# Binder mutations against a bacterial DUF6922 domain-containing protein

Target sequence: MIPAAITWLFWDVDPRGIDLEKHRDYVLERVMARGDLFAMRWLARQFPRDVLADFLVRKGDRLAPRERAFWSVIAGAPRTESPGGGRPPWAG

Starting binder sequence: QSLMGIAKNFLIEAMRDKGLGKAEKEFKKAFKKAKTDDEKENVIEAFAKKYGLVDDIENKFINLQ

All structures and outcomes were computational, with each ranking decided by a prediction of the interface rather than by an assay.

## 1. Positions 55 and 62

The starting binder served as the first template, the best design so far. Mutating D to L at position 55 and I to Y at position 62 gave a design that ranked worse. Binder D55 had formed a salt bridge with target R49, while binder I62 had contacted target R41, A44 and R45. No reliable complex was predicted, and the two effects could not be separated.

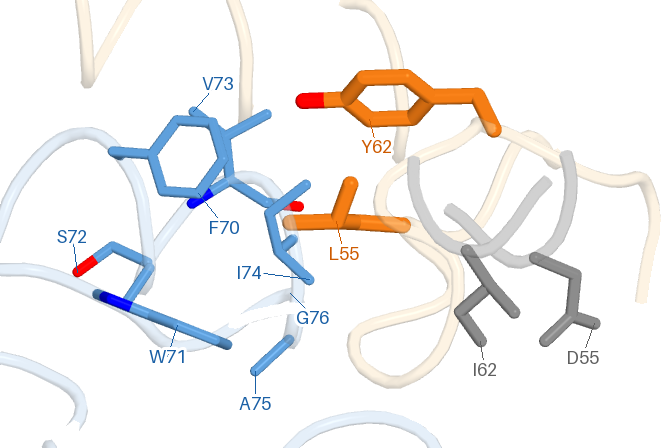
D to L at position 55 and I to Y at position 62, overlaid on the template's pose near target F70 to G76, with old side chains gray, new ones orange and target residues blue. Each close-up shows one of several predicted models, with close polar atoms joined by dashes; a bond that most other predictions lack is treated as absent in the text.

## 2. Position 61

Mutation of F to E at position 61 was expected to reduce affinity. The ring, on binder helix 4, had nestled among target M40, R41, A44, F70 and I74. The design could not be placed with confidence, plausibly because a charge suited this largely nonpolar pocket poorly.

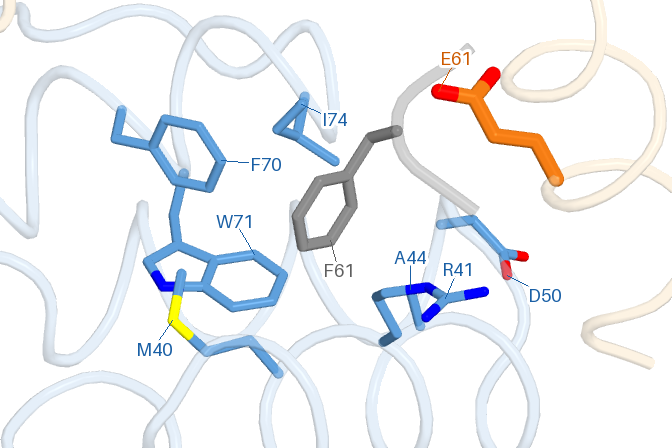
F to E at position 61, overlaid on the template's pose near target M40, F70 and I74.

## 3. Position 45

With E to F at position 45, the design ranked worse. The glutamate, on binder helix 3, had only grazed target S72, V73 and the loop from G76 to R79. A rigid ring may have been hard to accommodate there, although the new pose was too uncertain to tell.

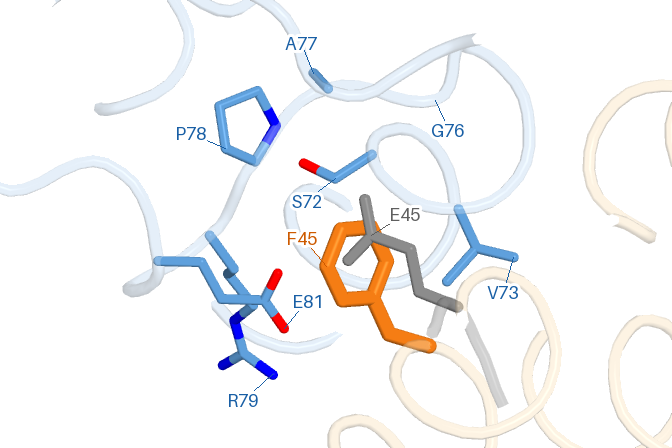
E to F at position 45, with target S72, V73 and G76 to R79.

## 4. Position 1

Changing Q to D at position 1 left the ranking about the same. Neither residue at this end of the binder made lasting contact with the target, and the template was kept.

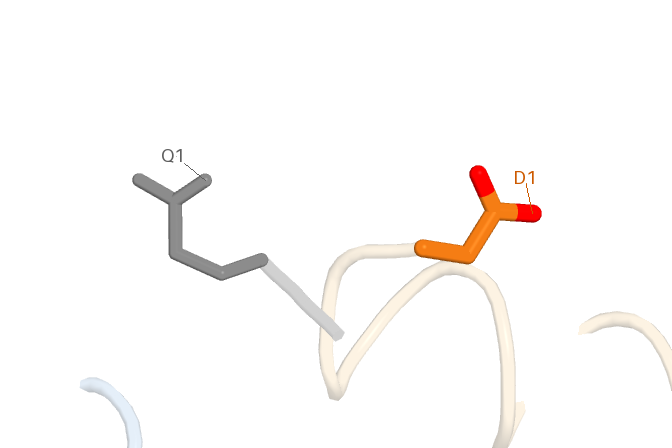
Q to D at position 1, with the template overlaid on the new pose and no target residue nearby.

## 5. Positions 38 and 58

A design combining D to Q at position 38 and E to Y at position 58 ranked about level with the template and was not adopted. These positions lost their salt bridges to target R79 and R49, respectively. Binder E41 also lost its bridge to target R79, and binder I62 its backbone hydrogen bond to target R41. The tyrosine lay against target R49 and I74, which may have compensated.

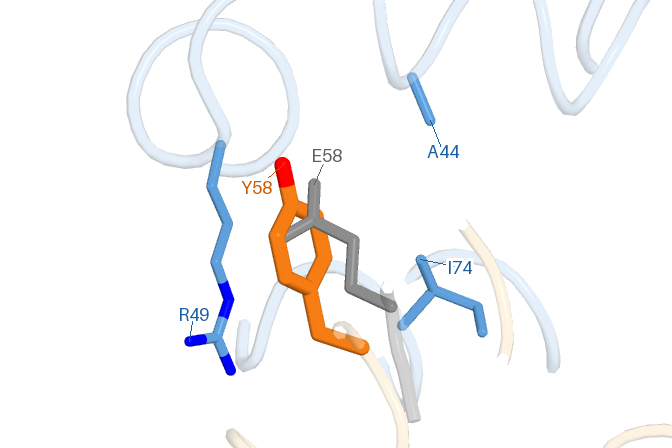
E to Y at position 58, with target A44, R49 and I74.

## 6. Position 61

Predicted affinity fell with F to K at position 61, and no dependable pose emerged. Both charges had now fared poorly, suggesting that the pocket lined by target M40, F70 and I74 favored nonpolar bulk.

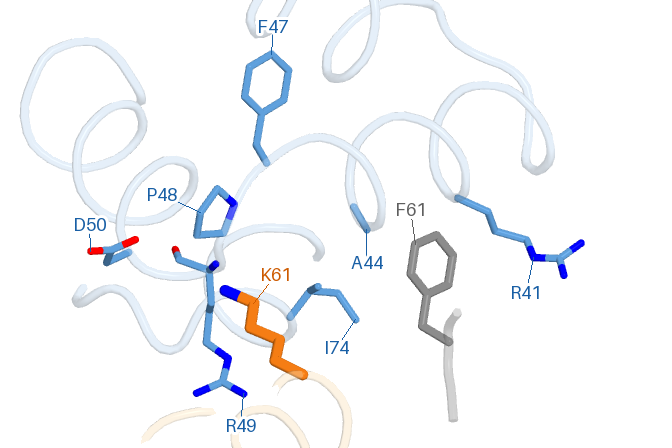
F to K at position 61, overlaid on the template's pose near target R41, A44 and I74.

## 7. Positions 49 and 58

Together, K to S at position 49 and E to L at position 58 made little difference to the ranking, and neither was retained. Serine gave up the lysine's contact with target G76. Leucine still rested against target R49 without a salt bridge, so that charge pair appeared dispensable.

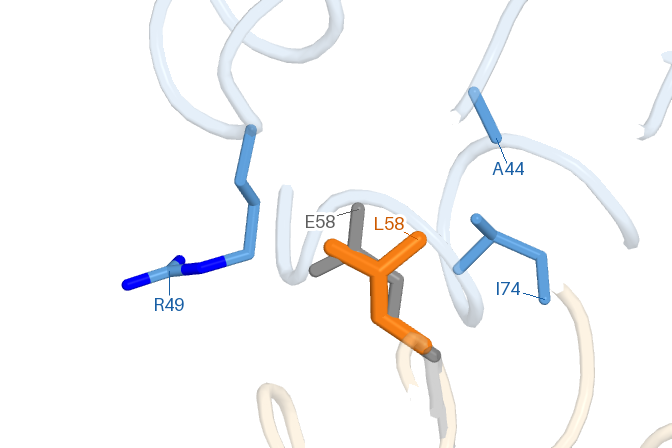
E to L at position 58, with target A44, R49 and I74.

## 8. Positions 41 and 61

Pairing E to L at position 41 with F to A at position 61 was expected to reduce affinity. Binder E41 had touched target A69 and V73 and formed a salt bridge with target R79. Leucine lacked that charge, and alanine lacked the pocket-filling ring. The resulting pose was uncertain, and either mutation could have been responsible.

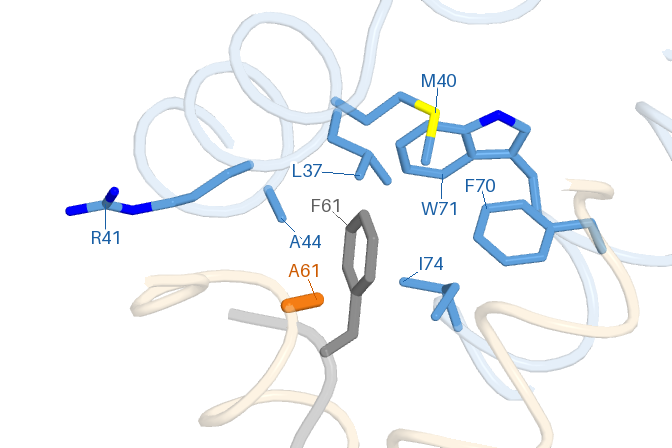
F to A at position 61, with target M40, R41, F70 and I74.

## 9. Position 3

The design carrying L to I at position 3 ranked worse. The leucine, on binder helix 1, had leaned on target F70, whereas isoleucine yielded no trustworthy complex. Branching nearer the backbone may have disturbed the helix or its fit against the ring.

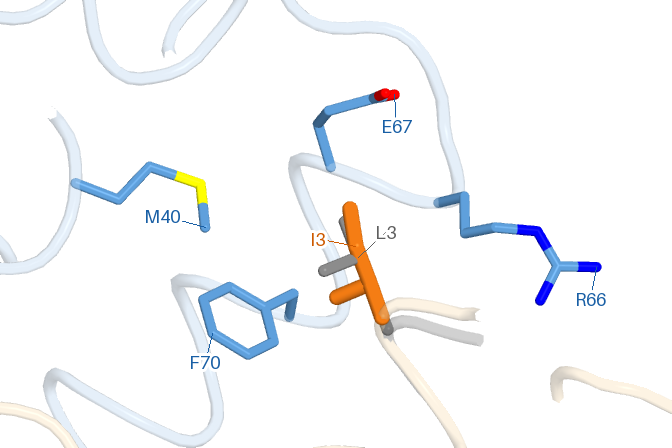
L to I at position 3, with target M40, R66 and F70.

## 10. Position 37

After mutation of D to Q at position 37, predicted affinity was essentially unchanged, and the template stood. A salt bridge from binder helix 3 to target R66 became a simple packing contact, suggesting that the charge added little.

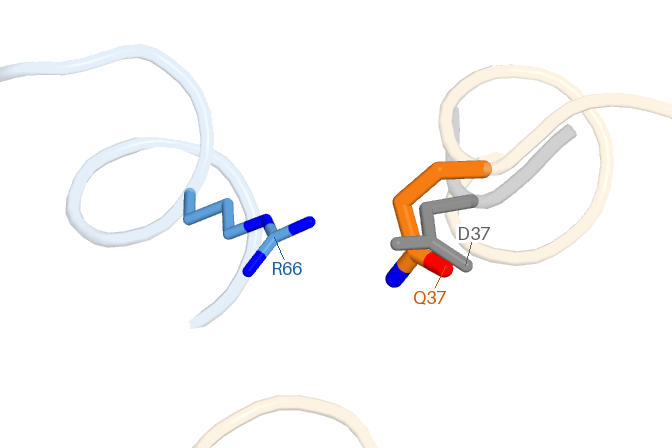
D to Q at position 37, with target R66.

## 11. Position 45

Mutation of E to K at position 45 was expected to enhance affinity greatly, and this design became the template. Where glutamate had hardly engaged the surface, lysine hydrogen-bonded to target S72 and lay along target V73. Its flexible chain and terminal amine apparently suited this mixed polar and nonpolar patch. Binder D38 and E41 also switched their salt bridges from target R79 to R68, and binder E41 gained a hydrogen bond to target S72.

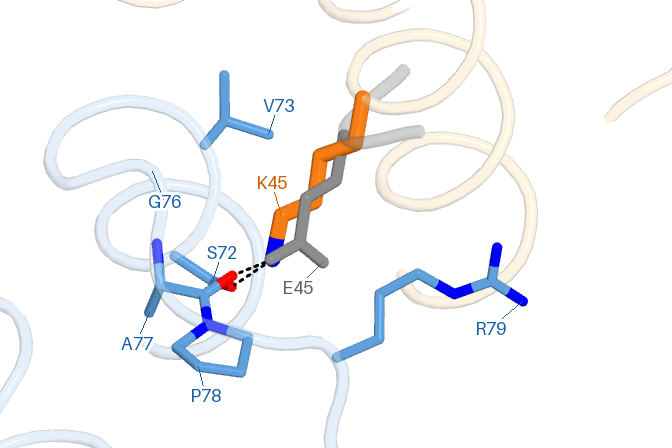
E to K at position 45, with target S72, V73 and G76 to R79.

## 12. Position 4

With M to W at position 4, the design ranked far worse. The methionine, on binder helix 1, had covered target A69 and F70. Tryptophan additionally reached target R66 and V73, while binder E41 stopped packing against target S72. Despite its wider reach, the bulky ring may have crowded the interface.

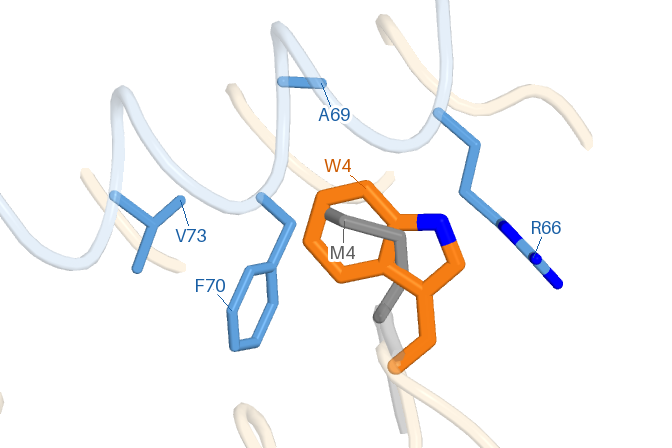
M to W at position 4, with target R66, A69, F70 and V73.

## 13. Positions 38 and 57

Combining D to E at position 38 with I to L at position 57 lowered predicted affinity. The longer acid lost the salt bridge to target R68 and found no steady partner, while leucine preserved the contact with target V73. This design alone could not apportion the loss.

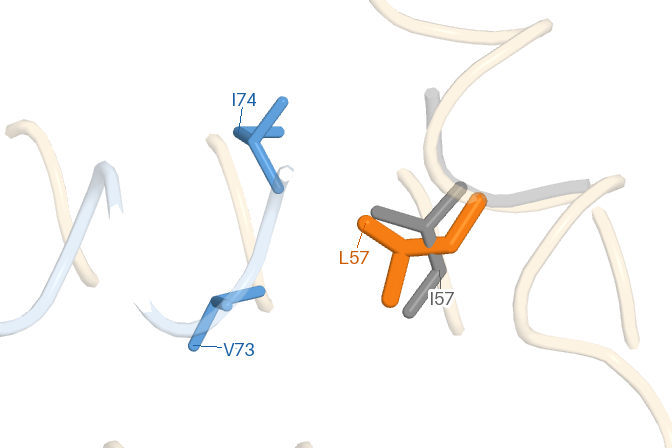
I to L at position 57 near target V73 and I74, with the template overlaid on the new pose.

## 14. Position 57

On its own, I to L at position 57 also ranked worse. Contact with target V73 persisted, but binder I62 and L64 lost their backbone hydrogen bonds to target R41. The altered branching may have shifted binder helix 4, and this mutation could have accounted for the preceding result.

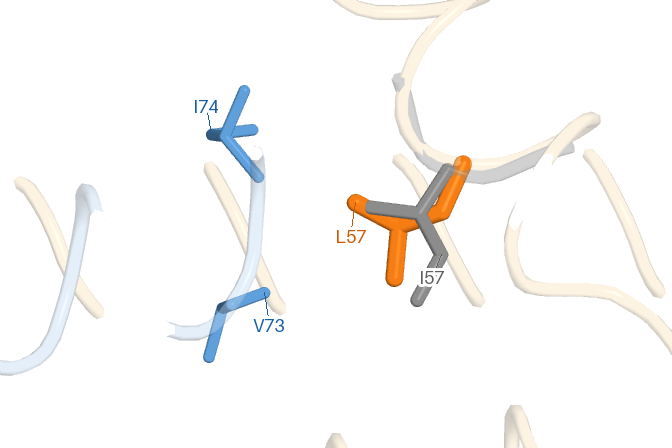
I to L at position 57, with target V73 and I74.

## 15. Positions 41 and 58

A design with E to A at position 41 and E to L at position 58 ranked better and became the template. Alanine kept contact with target A69 but relinquished target R68, S72 and V73. Leucine stayed against target R49, losing that salt bridge and the contact with target I74, while binder V54 gained packing on target R49. Shedding two charges may have lowered the cost of displacing water, but neither mutation could be credited alone.

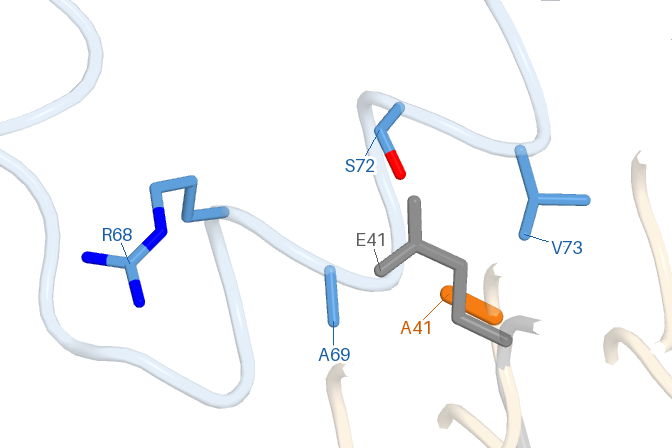
E to A at position 41, with target R68, A69, S72 and V73.

## 16. Position 55

The ranking held about steady with D to A at position 55, which was not carried forward. Binder helix 4 lost its salt bridge to target R49, while binder N42 gained a hydrogen bond to the backbone of target T80. The bridge was perhaps minor, or its loss was offset.

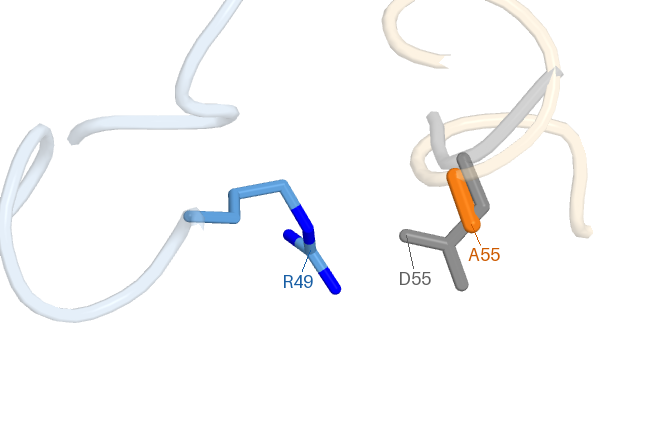
D to A at position 55, with target R49.

## 17. Position 41

Changing A to L at position 41 was expected to reduce affinity. Leucine reached beyond target A69 to F70, and binder M4 lost contact with both. Binder L3 moved from target R66 to M40, and binder V54 picked up target G76. The larger side chain seemed to compete with binder helix 1 for the same surface.

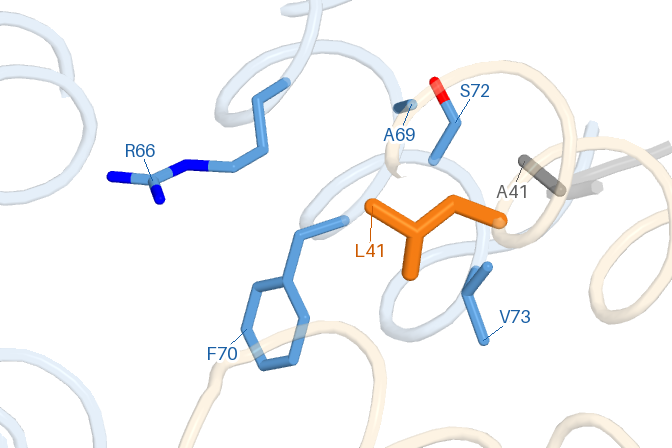
A to L at position 41, with target R66, A69 and F70.

## 18. Position 58

The design bearing L to D at position 58 ranked far worse. Aspartate touched target R49 without forming a salt bridge. Binder F61 gained contact with target W71, but binder K45, V54 and I57 lost interactions with target A77, R49 and V73, respectively. Since glutamate, tyrosine and leucine had been tolerated here, aspartate's short reach and low helix propensity were likelier causes than charge alone.

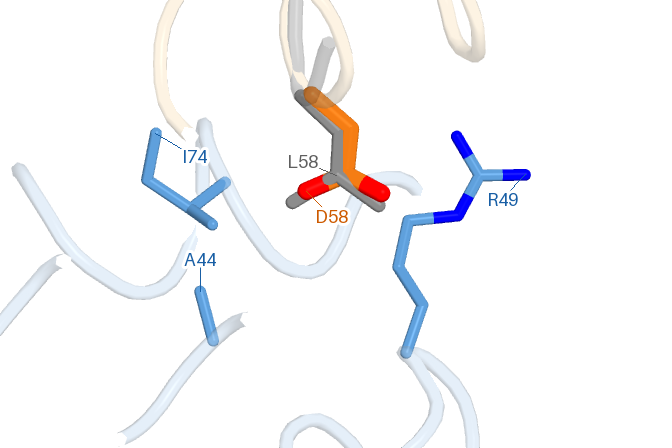
L to D at position 58, with target A44, R49 and I74.

## 19. Position 64

Mutation of L to M at position 64 was expected to enhance affinity and was retained. In the binder's terminal loop, both residues lay against target R41 and made a backbone hydrogen bond to it, so the contacts did not explain the gain.

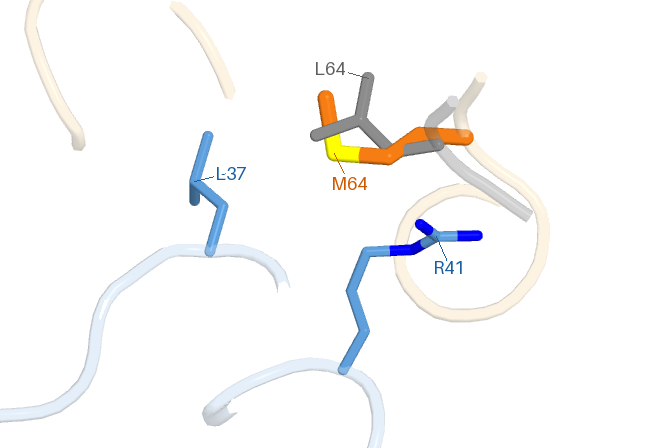
L to M at position 64, with target L37 and R41.

## What the predictions favored

Design 19 was the best overall, ranking far better than the start with a confidently predicted interface. It carried E to A at position 41, E to K at position 45, E to L at position 58 and L to M at position 64.

Final binder sequence: QSLMGIAKNFLIEAMRDKGLGKAEKEFKKAFKKAKTDDEKANVIKAFAKKYGLVDDILNKFINMQ

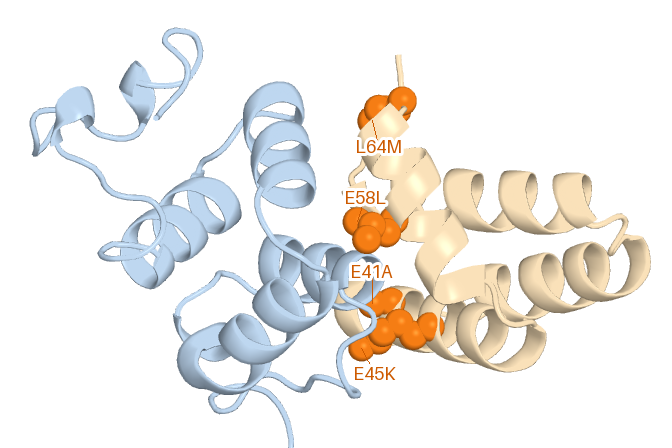
The final complex, with the target pale blue, the binder pale orange and side chains that differ from the start as orange spheres.

The predictions favored a closely fitted nonpolar core: binder F61 in the pocket around target M40, F70 and I74, binder L3 and M4 against target F70, and binder I57 against target V73. Beside this core, lysine at binder position 45 gave the largest predicted gain, and in the final model it hydrogen-bonded to target S72 and the backbone of target A77. Small alanine at binder position 41 and leucine at 58 were favored as a pair, and methionine was preferred to leucine at 64. Salt bridges from binder positions 37, 55 and 58 appeared replaceable, despite the target's many arginines.

The predictions disfavored charge at binder position 61, aromatic bulk at 4 and 45, leucine at 41 and aspartate at 58. Even swaps between leucine and isoleucine at 3 and 57 ranked worse, suggesting that this surface selected for side-chain shape as well as hydrophobicity.